The target was a DNA-binding MarR family transcriptional regulator from Micrococcaceae. Its site combined an aromatic stretch of the N-terminal helix with an arginine-rich surface beside a proline-containing loop.

Target sequence: MSDLKLSVDSWESFFRAQVRVLQRLQRDPVFKKISIREYDVLYTLSNCPSGWVRLNELNRNVLLTQPSMSRLVERLEARGLIQRRAAEEDRRGVEIGLTQAGRELQKTIGREHAQDIHCLFSSSLSEQEMRELIRLSNKLEATANGTD

Starting design, a 68-residue minibinder: SIIDEIERELRMVEELIAELKRRLKELDENGDPGDEEVRAEAVALEDALQQAQNAYMMLMIELWKEQQ

The binder's second helix made most of the contacts, assisted by the end of its first helix and the connecting loop. All structures and binding outcomes here were computed predictions, not measurements. Each variant was built on the best design so far, called the baseline, and compared with it.

## Variant 1: E46R

What E46R did, basically, was reduce predicted binding sharply. Binder E46, in the second helix, had rested against target P67 and formed a salt bridge with target R75. With arginine there, the binder could not be placed reliably. Charge reversal beside R75 plausibly turned attraction into repulsion, and E46 was retained.

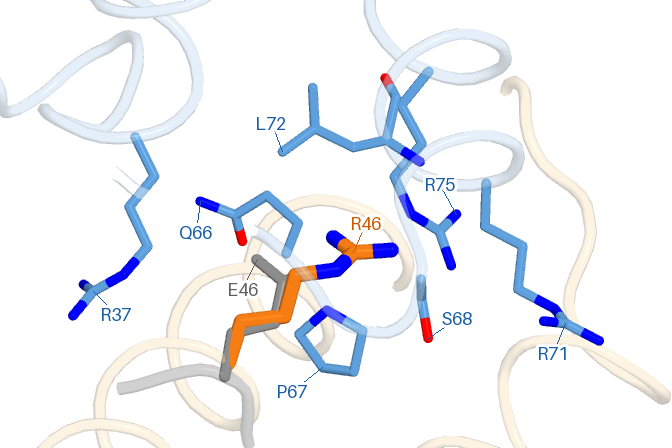
E46R, with the old side chain in gray, the new one in orange, and target residues including R37, P67, R71 and R75 in blue. Throughout, dashed lines are the polar contacts of just the one model drawn; the text counts only contacts that most of the models share.

## Variant 2: L49E

With L49E, the modelled association with the target seemed to hold. Binder L49, in the second helix, had packed against target P67, which glutamate only grazed. Binder M58 meanwhile gained contact with target E12. The leucine's packing appeared dispensable, but the edit was not kept.

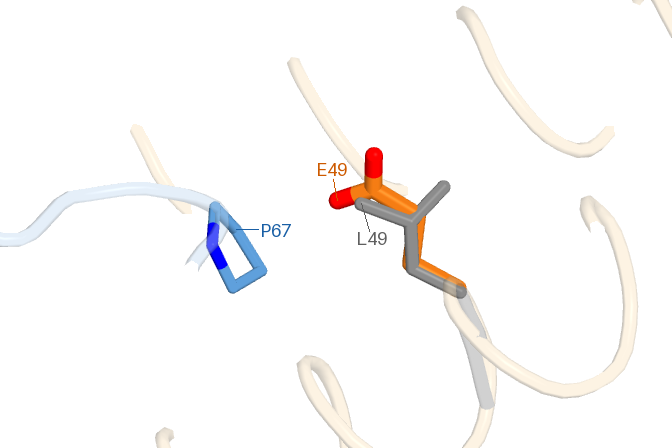
L49E beside target P67.

## Variant 3: R39N

In the R39N variant, predicted recognition of the target about equalled the baseline's. Binder R39, early in the second helix, had hydrogen-bonded to the target's K33 backbone, paired with its E38, and lain against its R75 and R79. Asparagine kept only the R75 contact, which binder P33 and A42 lost. Relief of repulsion near R79 may have offset these losses. R39 stayed.

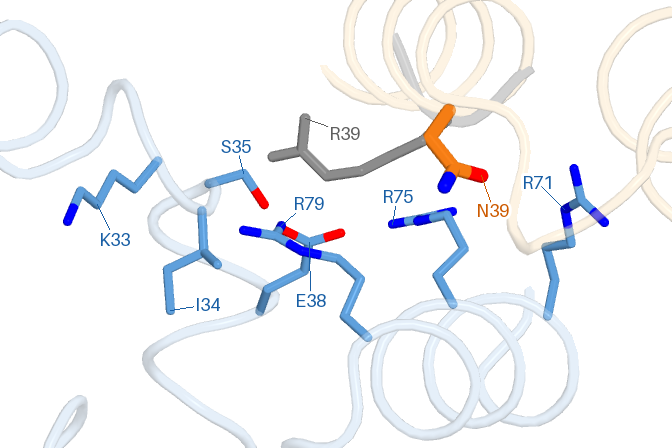
R39N among target K33, E38, R75 and R79.

## Variant 4: R39V

Note re R39V: it weakened predicted affinity and was dropped. Like asparagine, valine touched only target R75, so its contacts did not explain the difference. A nonpolar, beta-branched residue may have suited this charged, helical setting less well.

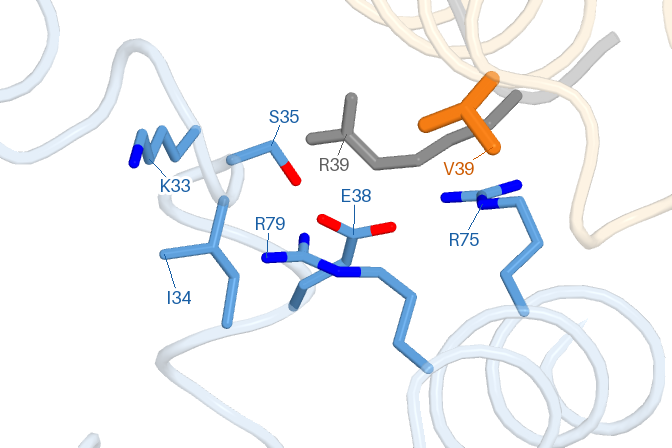
R39V with target K33, E38, R75 and R79.

## Variant 5: M58L

Flagging M58L: probably tighter than the baseline, as modelled. Both side chains, late in the binder's second helix, lay against target F15 and R16. The unchanged partners left the gain unexplained, though the less flexible leucine may have fitted the aromatic ring and arginine stem at a lower entropic cost. M58L entered the baseline.

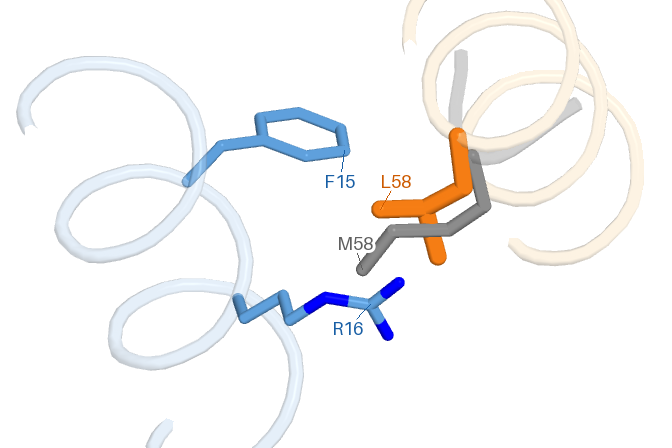
M58L beside target F15 and R16.

## Variant 6: G34W

It seemed that G34W, placed in the baseline, was unfavorable to predicted binding. Glycine in the binder's loop had scarcely reached target A78. Tryptophan packed against it, but binder P33 lost contact with target R75. Added bulk or reduced backbone freedom may have shifted the loop. G34 was retained.

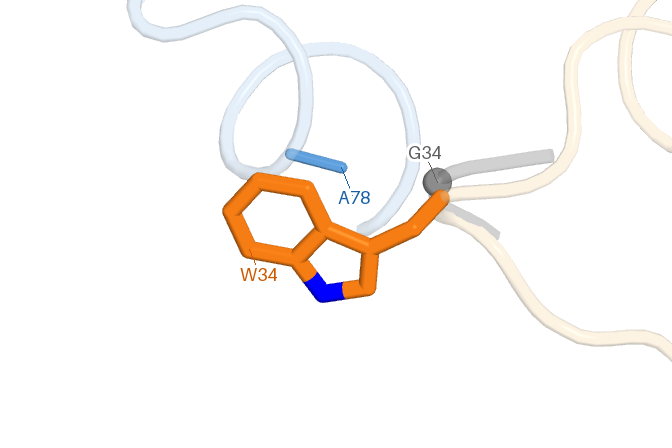
G34W beside target A78.

## Variant 7: E29D

What E29D did, basically, was leave computed binding as it was. Neither acid at this position in the binder's first helix made lasting contact with the target, so side-chain length presumably mattered little. The edit was set aside.

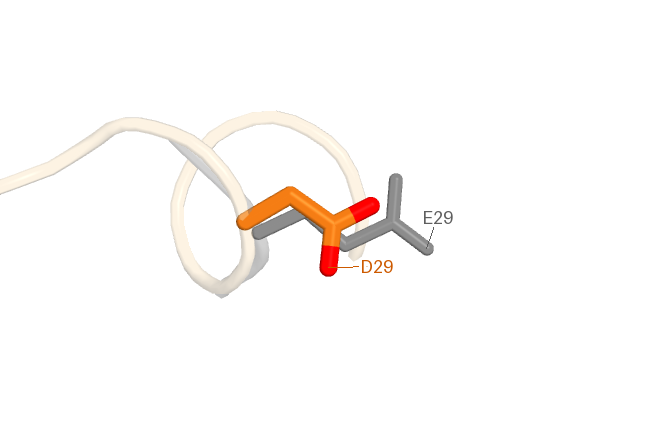
E29D, with no target residue close enough to draw.

## Variant 8: L45Y

With L45Y, the predicted association seemed unchanged. Although the position lay on the binder's main contact helix, neither leucine nor tyrosine engaged the target consistently. The ring apparently found no partner, and L45 stayed.

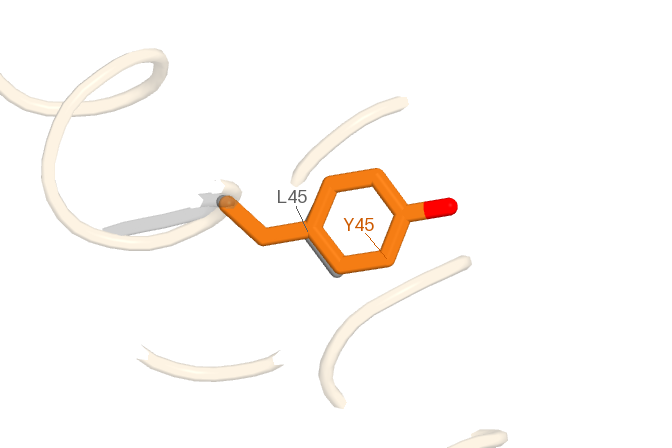
L45Y, with no target residue within drawing range.

## Variant 9: Q50E

In the Q50E variant, modelled recognition was about level with the baseline. Binder Q50, midway along the second helix, had only brushed target R37, whereas glutamate formed a salt bridge with it. A bridge between binder D28 and target R71 disappeared, perhaps cancelling the benefit. The edit was not carried forward.

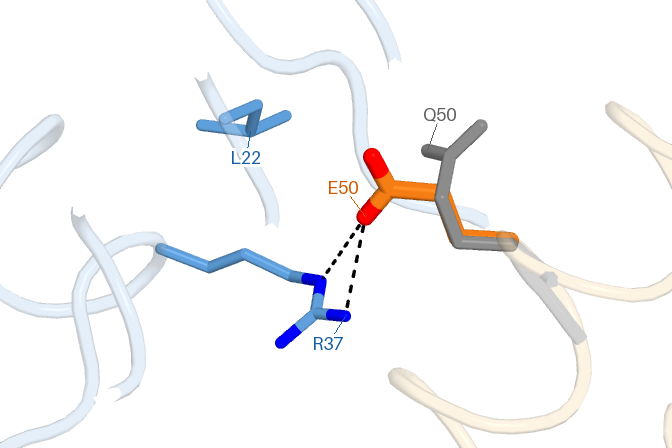
Q50E with target L22 and R37.

## Variant 10: E46F

Note re E46F: it greatly weakened predicted affinity and was discarded. Phenylalanine lay against target P67 and S68 but gave up the salt bridge to target R75. Binder L24 and L49 came off P67, and binder A42 came off R75. New contacts from binder D28 to S68 and R75, and from binder Q50 to target R37, did not compensate. Together with E46R, this suggested that the position needed negative charge, had little room for bulk, or both.

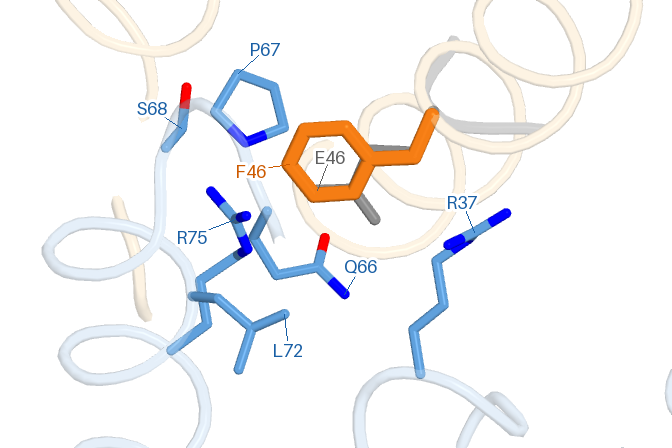
E46F among target R37, P67, S68 and R75.

## Variant 11: R39H

Flagging R39H: probably indistinguishable from the baseline in predicted binding. Histidine gave up arginine's contacts with target K33 and R75, but packed against and hydrogen-bonded to target E38 and R79. Binder E46 also gained a salt bridge to target R37. One polar network apparently replaced another, and R39 remained.

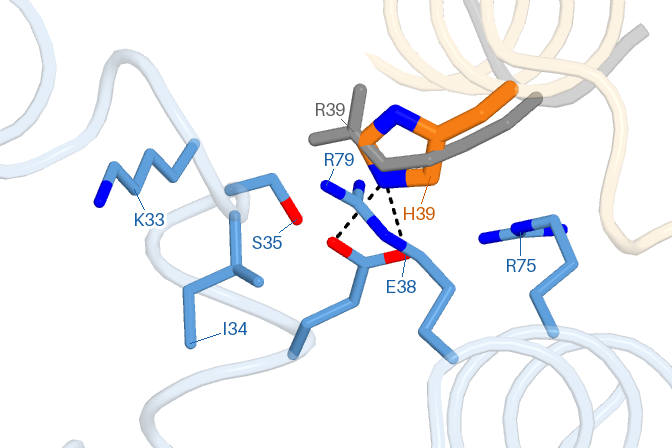
R39H with target K33, E38, R75 and R79.

## Variant 12: E62D

It seemed that E62D was inconsequential for modelled binding. Binder E62, late in the second helix, had made only glancing contact with target R16, while aspartate sat near the like-charged target E12. Elsewhere, binder P33 and Q50 gained packing against target R71 and R37, respectively. These shifts appeared minor or offsetting, and the edit was left out.

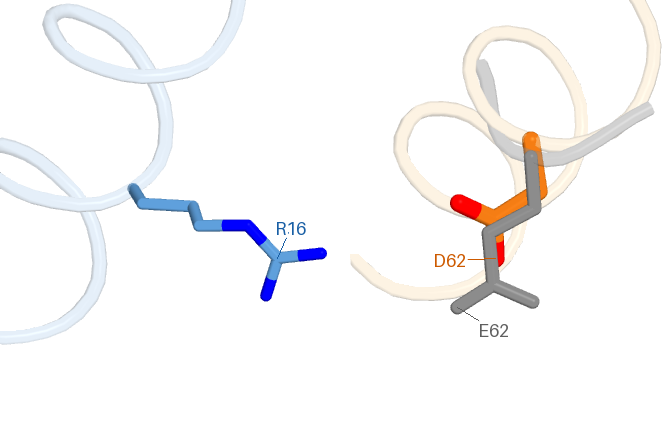
E62D near target R16.

## Variant 13: A42E

What A42E did, basically, was boost predicted binding. Alanine in the binder's second helix had simply touched target R75. Glutamate lay along target R71 and R75 and formed salt bridges with them, and binder P33 gained contact with R71. This charge complementarity probably outweighed the loss of binder D28's bridge to R71 and the new proximity of binder R39 to the like-charged R75. A42E joined M58L in the baseline.

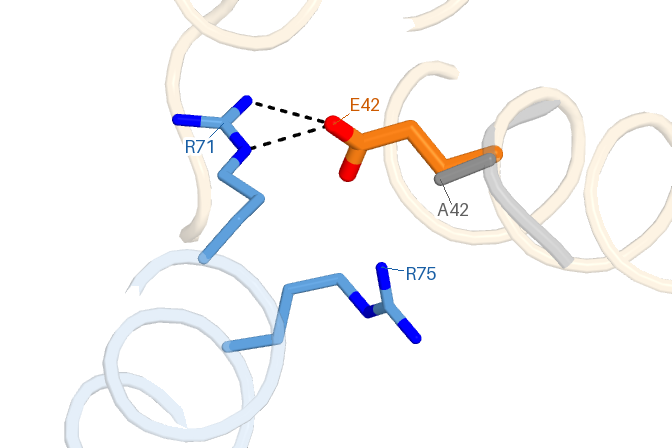
A42E with target R71 and R75.

## Variant 14: E42Q

With E42Q, the computed association seemed to deteriorate. Glutamine preserved the packing against target R71 and R75, but replaced the salt bridges with a hydrogen bond to R75. Target R71 instead paired with binder D28 and E46 and touched binder L24, while losing backbone hydrogen bonds with binder L27 and D28. Because glutamine is nearly glutamate's size, the comparison pointed to charge as the useful feature. E42 was kept.

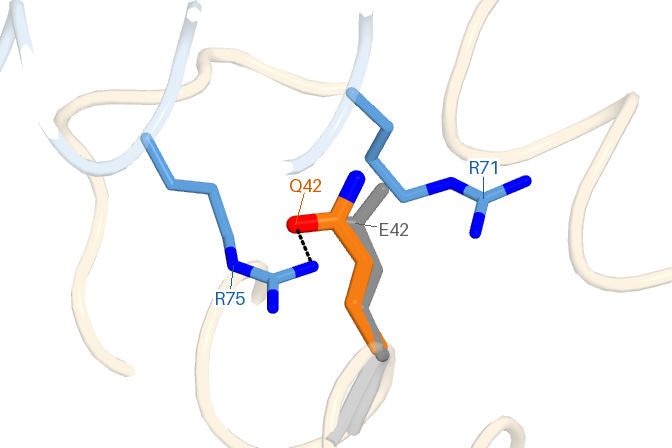
E42Q beside target R71 and R75.

## Variant 15: V43Y

In the V43Y variant, predicted recognition roughly matched the baseline's. Tyrosine, in the binder's second helix, retained valine's contact with target S35 and added packing and a hydrogen bond with target E38. Binder R39 lost its bonds to target K33 and E38, but also its unfavorable proximity to target R75. The exchange looked even, and V43 stayed.

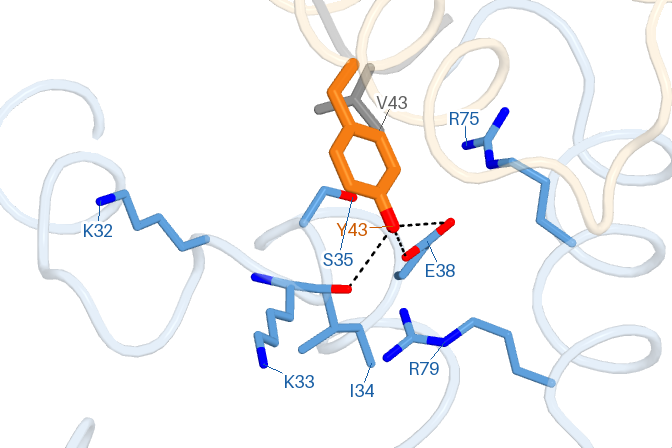
V43Y among target K33, S35, E38 and R75.

## Variant 16: K65S

Note re K65S: it weakened expected affinity. K65, near the binder's C-terminus, had formed a salt bridge with target E12, whereas serine made no persistent contact. Serine presumably lacked both the reach and the charge, so K65 was retained.

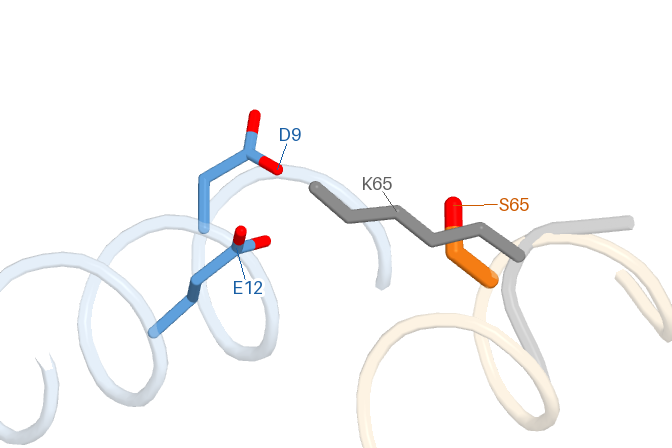
K65S with target D9 and E12.

## Final design and target preferences

The best design carried A42E and M58L. It was predicted to bind far better than the start, with a confidently modelled interface.

Final sequence: SIIDEIERELRMVEELIAELKRRLKELDENGDPGDEEVRAEEVALEDALQQAQNAYMLLMIELWKEQQ

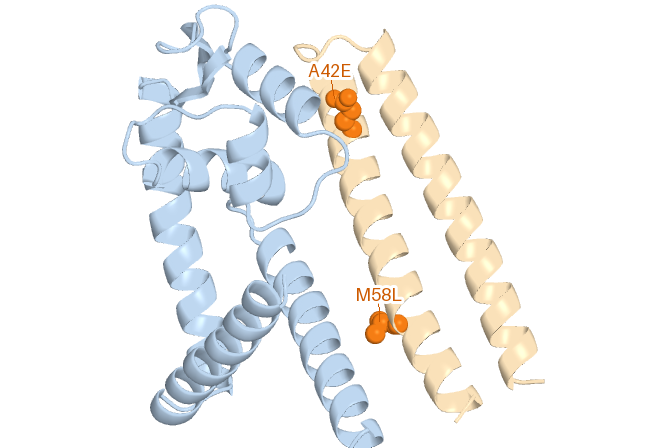
The final complex, with the target in pale blue, the binder in pale orange, and the A42E and M58L side chains as orange spheres.

The predictions favored acidic binder residues facing the target's arginines: E42 against R71 and R75, and E46 against R37 and R75. Farther along the helix, they favored leucine over methionine at binder position 58, against target F15 and R16, and lysine over serine at 65, opposite target E12. Binder position 39 accepted arginine, asparagine or histidine, suggesting a preference for polar side chains.

Other modelled contacts went untested. Binder D47 engaged target Q26 and R37, and binder N54, M57, I61 and W64 lined the target's N-terminal helix. Binder L24 covered target P67, while binder L27, D28 and G31 held target R71 through backbone hydrogen bonds.

The predictions most strongly disfavored arginine or phenylalanine at binder position 46, and also disfavored glutamine at 42, valine at 39 and tryptophan in place of the loop's G34. Edits that did not reach the target brought no predicted gain, nor did the new polar contacts at binder positions 43 and 50, which came at the expense of existing ones.